Q: The target is a bAvd-like domain-containing protein: MTLQTGDIHALTRVYDLLLWIIPVLEKYPKTQKFLLADRIETGLLDIQDLLLQAVYTKQKLQALHQSNMRLEQIRFLIRLSKDLRFLGLKQYEHASGRVDEIGREIGGWIRHCRGRETQ

The starting nanobody, numbered sequentially along its chain, is: QVQLQESGGGLVQAGGSLRLSCAKSGRELVLSYMGWFRQAPGKEREFVAAIRLLWGITNYADSVKGRFTILRDKGMNTAYLQMNSLEPEDTAVYYCAASLGRPLTLTNARFWGQGTQVTVSS

Computed backbone of the complex, before any changes:
Amino acid sequence: MTLQTGDIHALTRVYDLLLWIIPVLEKYPKTQKFLLADRIETGLLDIQDLLLQAVYTKQKLQALHQSNMRLEQIRFLIRLSKDLRFLGLKQYEHASGRVDEIGREIGGWIRHCRGRETQ
Amino acid sequence: QVQLQESGGGLVQAGGSLRLSCAKSGRELVLSYMGWFRQAPGKEREFVAAIRLLWGITNYADSVKGRFTILRDKGMNTAYLQMNSLEPEDTAVYYCAASLGRPLTLTNARFWGQGTQVTVSS
């Protein structure tokens, strides 16, 4: 099975964000580890799993759309982390930029799948 | 693809100890949980222990609680199962498993090792 370009980029971007953000999440206040930090980590891991599923399923659009919905939830939680001052401005800008990049990769993948489906 | 490789199995006398290791290699993915299941001949595969890699939170089957300890390395690529006070009932093939985003269960495990035999003699 040959991996698609979008698959490689999207999974790589999610992996890189996870590696960067996990040490950051470990520093959230103890009371927030099981509320905010846990939800961010779990949501990103869910996206990783959904993208991996999209590699192996013929109905890729369902997994990709679910990934998008979870990514929007992650974007909100990252903004909330900044507003609550758990992230500094530079950390927020970096994380937000990584989320935007992931969104572009998933969006491109969705358009590719729809182009093949409608043609 | 992700590969899980167990090591440390073998033959041990009742009351003895063994330490299993499980190392992740292959495709760069972040795992949420790592752990062990075991399967004795003629029985269903059963949960033994799991660890949530980010937070270090552990969970154990009642049959091994207090005797087995699951540990992780800081790189989150290796898990260890320290098995103390081994009994003949612990004889089984021990399989390393990992999950993505969900607690480790038979249905949520995305990756499995090939298994390592643990035999406890009287």

A: All structures and binding effects discussed here are computed, not measured.

Q: What does I57M in the nanobody's CDR2 do?

A: Predicted binding is about the same. Methionine rests against target Phe34 just as isoleucine does, and Ile57 stays.

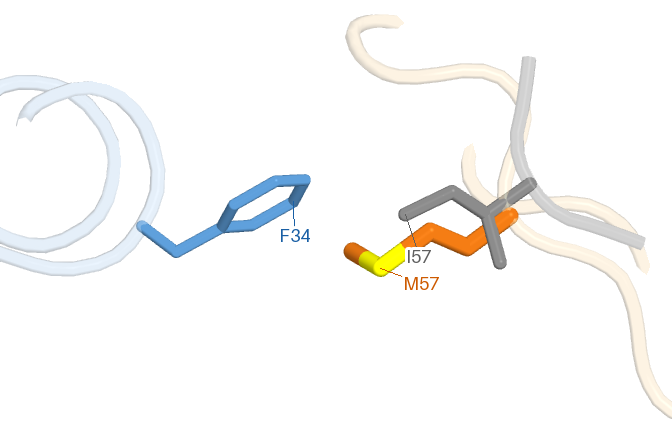
I57M beside target Phe34, with the old side chain gray, the new one orange and target residues blue. These views use one predicted model apiece and draw its polar contacts as dashes; the text counts only contacts that most of the models share.

Q: And L54S, in the same loop?

A: It is predicted to strengthen binding greatly. Leucine lies against target Ile22, Glu26 and Glu41, whereas serine hydrogen-bonds to Glu41. Binder Trp55 also gains a hydrogen bond to that glutamate, and binder Met76, in the framework, meets target Ile22. A small polar side chain probably suits this acidic spot and lets its neighbors settle closer. This becomes the best design so far.

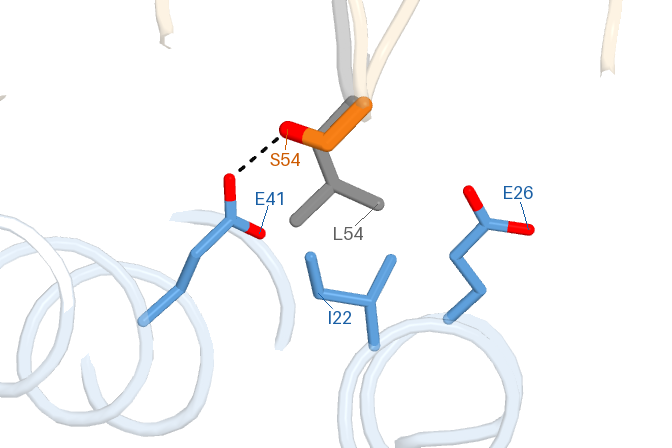
L54S with target Ile22, Glu26 and Glu41.

Q: What about adding S32H in CDR1?

A: That is predicted to strengthen binding, and it is carried forward. Serine only grazes target Leu45, while the larger histidine ring packs against it, plausibly filling a gap. Binder Arg27 gains a hydrogen bond to target Tyr56 and binder Ser54 reaches target Ile22, although binder Trp55 loses its hydrogen bond to target Glu41.

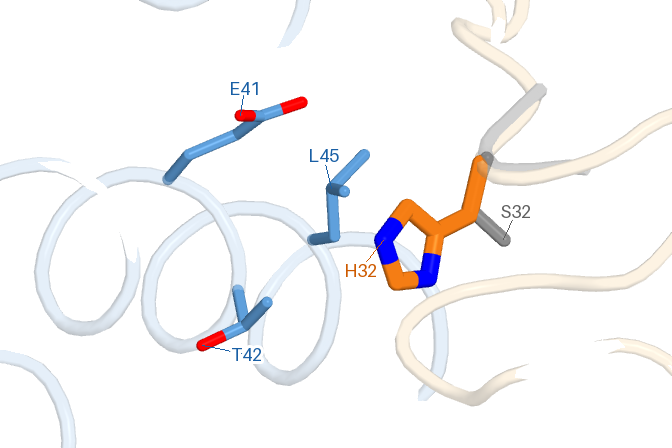
S32H with target Glu41, Thr42 and Leu45.

Q: How does W55Q in CDR2 fare?

A: The substitution is predicted to weaken binding sharply. Tryptophan spreads across target Glu26, Lys33, Phe34, Ala37 and Asp38. With glutamine, the nanobody cannot be placed reliably, which suggests that the broad ring is an anchor. Trp55 stays.

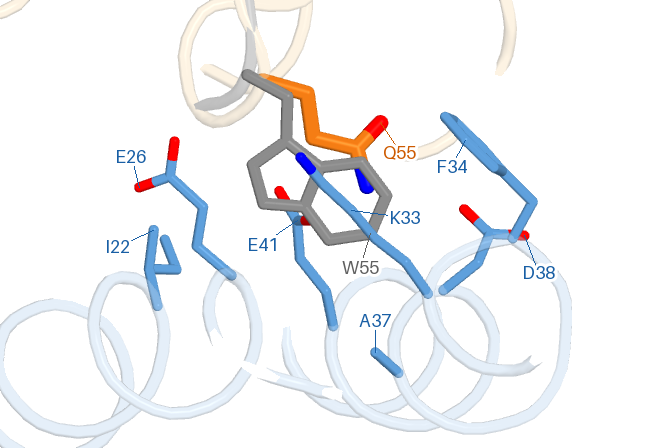
W55Q laid onto the earlier design's pose, near target Glu26, Lys33, Phe34, Ala37 and Asp38.

Q: What happens with E28P in CDR1?

A: Binding is predicted to hold steady. Both residues lean on target Tyr15, so this contact apparently needs no negative charge. The design keeps Glu28.

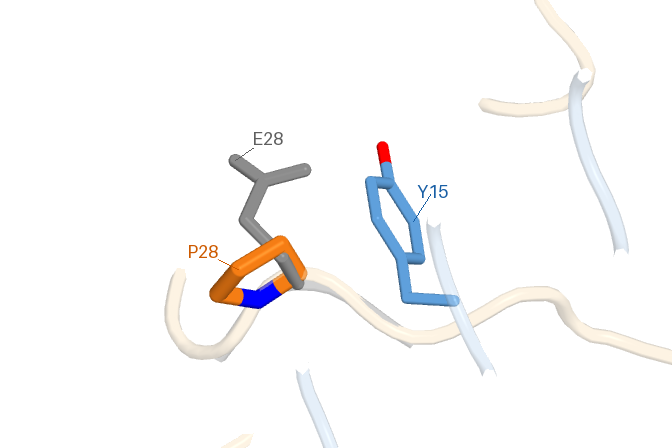
E28P beside target Tyr15.

Q: And R110Q in CDR3?

A: This is predicted to weaken binding, so it is set aside. A salt bridge to target Asp49 becomes a neutral hydrogen bond. Binder Trp55 regains its bond to target Glu41 but leaves Glu26, while binder Arg27 and Ser54 lose their respective contacts with target Tyr56 and Ile22. The cost could come from the missing charge, these wider shifts or both.

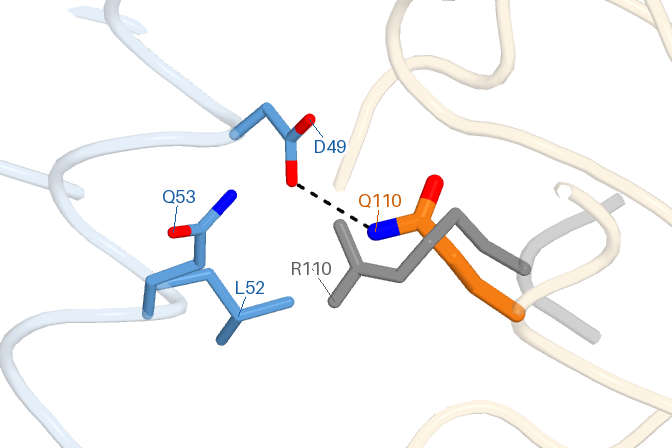
R110Q with target Asp49, Leu52 and Gln53.

Q: What does L100F in CDR3 do?

A: Phenylalanine is predicted to weaken binding. It keeps leucine's contact with target Asp49 and also reaches target Leu52, so the contacts do not explain the decline. The binder retains Leu100.

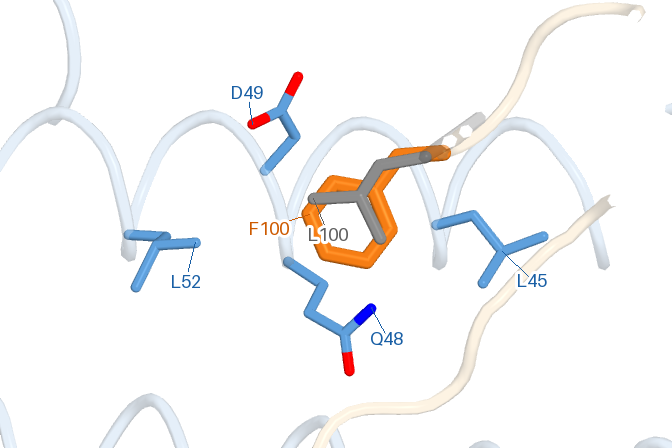
L100F with target Leu45, Gln48, Asp49 and Leu52.

Q: How about R27M/E28P/R52E, across CDR1 and CDR2?

A: Together they are predicted to weaken binding severely, and none is kept. In the best design so far, binder Arg27 touches target Leu3, Leu52 and Tyr56, binder Glu28 meets target Tyr15, and binder Arg52 forms salt bridges with target Asp38 and Glu41. The variant has no dependable modelled placement. Repulsion between the new Glu52 and those acids is a likely cause, but that substitution is not tested alone.

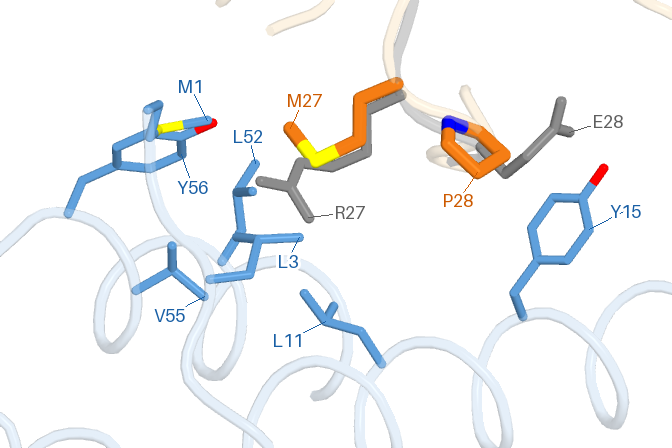
R27M/E28P laid onto the earlier design's pose, near target Leu3, Tyr15, Leu52 and Tyr56.

Q: What comes of G101R in CDR3?

A: It is predicted to weaken binding greatly and is dropped. Glycine just brushes target Thr42, Leu45 and Asp46, and with arginine the binding arrangement becomes uncertain. Despite the nearby acid, such a long side chain may not fit.

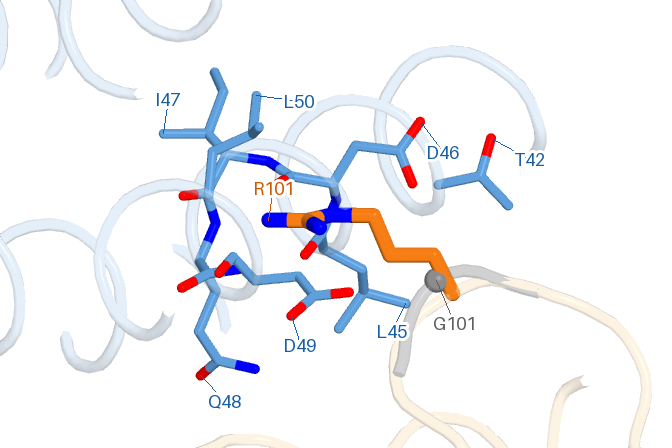
G101R laid onto the earlier design's pose, near target Thr42, Leu45, Asp46 and Asp49.

Q: And L29Y in CDR1?

A: Tyrosine there is predicted to weaken binding. It retains leucine's contact with target Gln48 and adds target Leu11 and Leu52, but binder Ser54 parts from target Ile22. The bulkier ring may nudge the nanobody out of position. Leu29 stays.

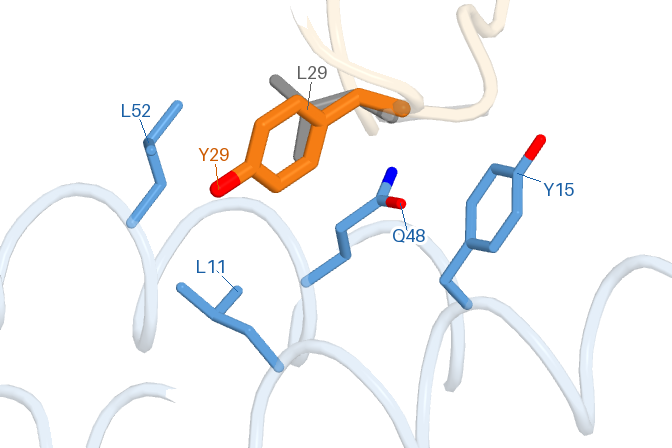
L29Y with target Leu11, Tyr15, Gln48 and Leu52.

Q: How about R27M/G101N/R110N, across CDR1 and CDR3?

A: This combination is predicted to strengthen binding and becomes the best design so far. Binder Met27 keeps the packing against target Leu3 and Leu52, without arginine's hydrogen bond to Tyr56. Where glycine made only glancing contact, binder Asn101 rests on target Leu45 and hydrogen-bonds to Asp46. Binder Asn110 gives up the salt bridge to target Asp49 and finds no lasting partner, and binder Leu100 also eases away from that aspartate. A compact amide at position 101 may outweigh these losses, though no single substitution can take the credit.

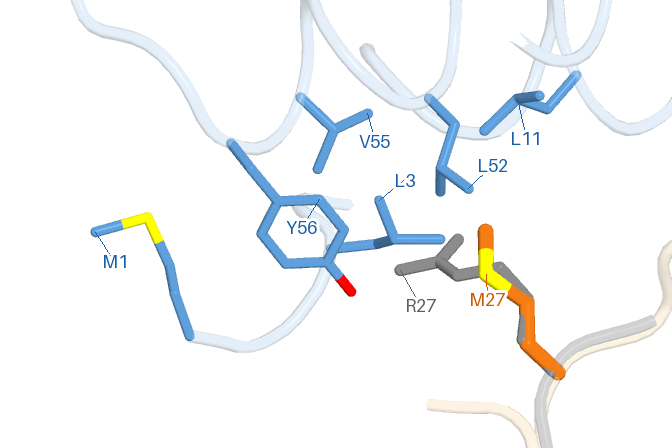
R27M with target Leu3, Leu52, Tyr56 and their neighbors.

Q: From there, what does M27R/V30I/H32P in CDR1 do?

A: The design is predicted to weaken binding markedly and is discarded. The restored Arg27 only skims target Leu11, losing methionine's packing on target Leu3 and Leu52. Like valine, binder Ile30 touches target Tyr15, Leu18 and Leu45 and makes a backbone hydrogen bond to Gln48. Binder Pro32 still meets target Leu45, and binder Gln1 gains a hydrogen bond to target Tyr56. Proline might distort the loop, but the effects cannot be separated.

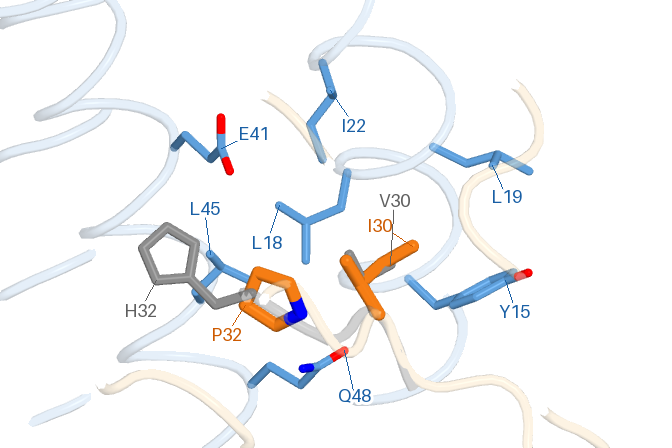
V30I/H32P with target Tyr15, Leu18, Leu45, Gln48 and their neighbors.

Q: What about R102T in CDR3?

A: Threonine is predicted to weaken binding. Arginine forms a salt bridge with target Asp46, while threonine makes no stable contact, presumably lacking both the reach and the charge. The binder keeps Arg102.

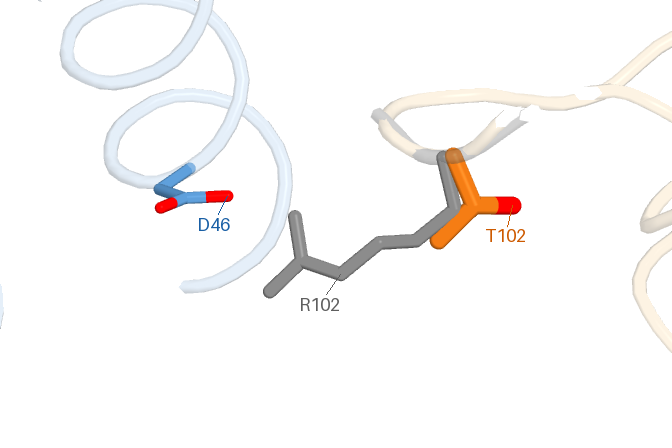
R102T beside target Asp46.

Q: How does S54V in CDR2 fare?

A: It is predicted to weaken binding substantially, so Ser54 stays. Valine touches target Ile22 and Glu41 but cannot make serine's hydrogen bond to the latter. Binder Trp55 gains contact with target Leu25 and a hydrogen bond to Glu41 while leaving Asp38. Binder Met76 loses target Ile22, and binder Arg102 loses its salt bridge to target Asp46. As with leucine, a hydrophobic group seems to suit this site less than a small hydroxyl.

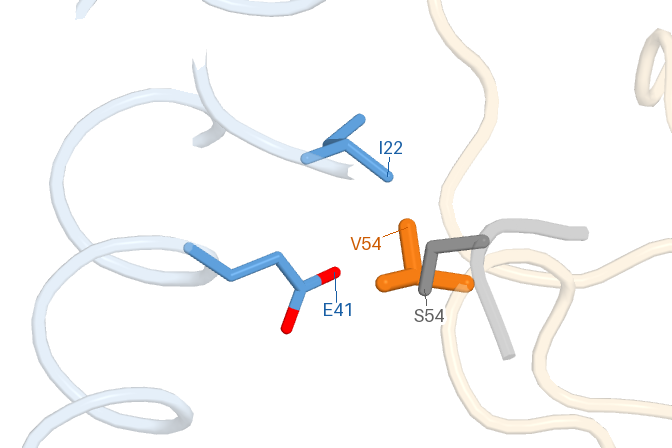
S54V with target Ile22 and Glu41.

Q: And E28M in CDR1?

A: Little change in binding is predicted, and Glu28 remains. Methionine preserves the contact with target Tyr15. Binder Leu29 picks up target Leu52 while binder Arg102 loses its bridge to target Asp46, changes that may offset each other.

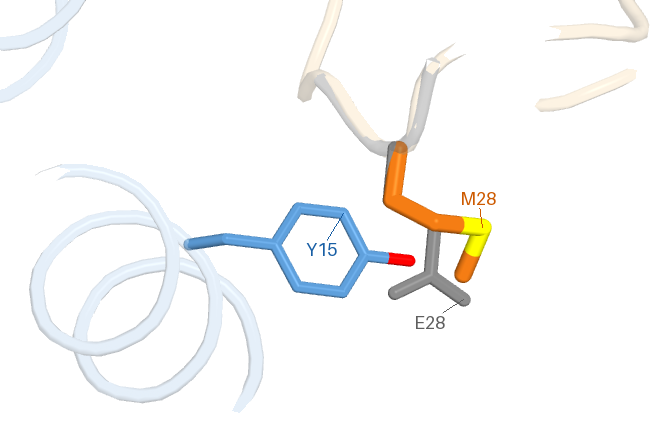
E28M beside target Tyr15.

Q: What does L100I in CDR3 do?

A: It leaves predicted binding essentially unchanged. Leucine lightly touches target Leu45, Gln48, Asp49 and Leu52. Isoleucine sits more firmly against Asp49 with no evident benefit, so the binder keeps Leu100.

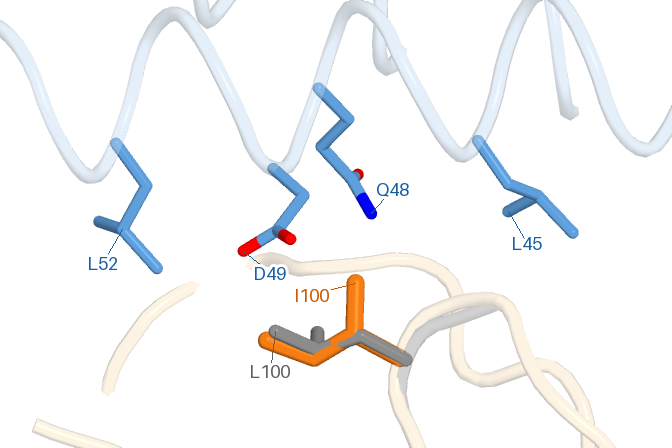
L100I with target Leu45, Gln48, Asp49 and Leu52.

Q: Which design is best overall?

A: The one carrying R27M/S32H/L54S/G101N/R110N. These substitutions are predicted to strengthen binding greatly over the start, and the interface is modelled with confidence. Its sequence is: QVQLQESGGGLVQAGGSLRLSCAKSGMELVLHYMGWFRQAPGKEREFVAAIRLSWGITNYADSVKGRFTILRDKGMNTAYLQMNSLEPEDTAVYYCAASLNRPLTLTNANFWGQGTQVTVSS

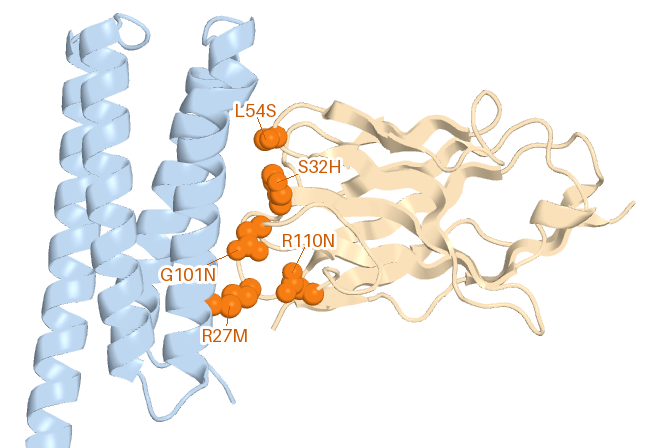
The final complex, with the target pale blue, the binder pale orange and side chains that differ from the start as orange spheres.

Q: What does this target want from a binder?

A: The predictions favor polar partners for the acids on its helices and snug packing on the hydrophobic surface beside them. In CDR2, that means a small hydrogen-bonding Ser54 at target Glu41, a broad aromatic Trp55 and probably a positive Arg52 by target Asp38 and Glu41. In CDR1, His32 covers target Leu45, while the nonpolar Val30 and Met27 rest on the target's Tyr15 and Leu52 patches, respectively. In CDR3, they favor a long, positive Arg102 at target Asp46, with a compact polar Asn101 supported only in combination. Binder positions 28 and 57 tolerate the single substitutions tried.

The predictions argue against leucine or valine at binder position 54, glutamine at 55 or 110, arginine at 101 and threonine at 102, and less directly against an acid at 52 or proline at 32. They also disfavor the aromatic rings tried at 29 and 100, even though these touch more of the target.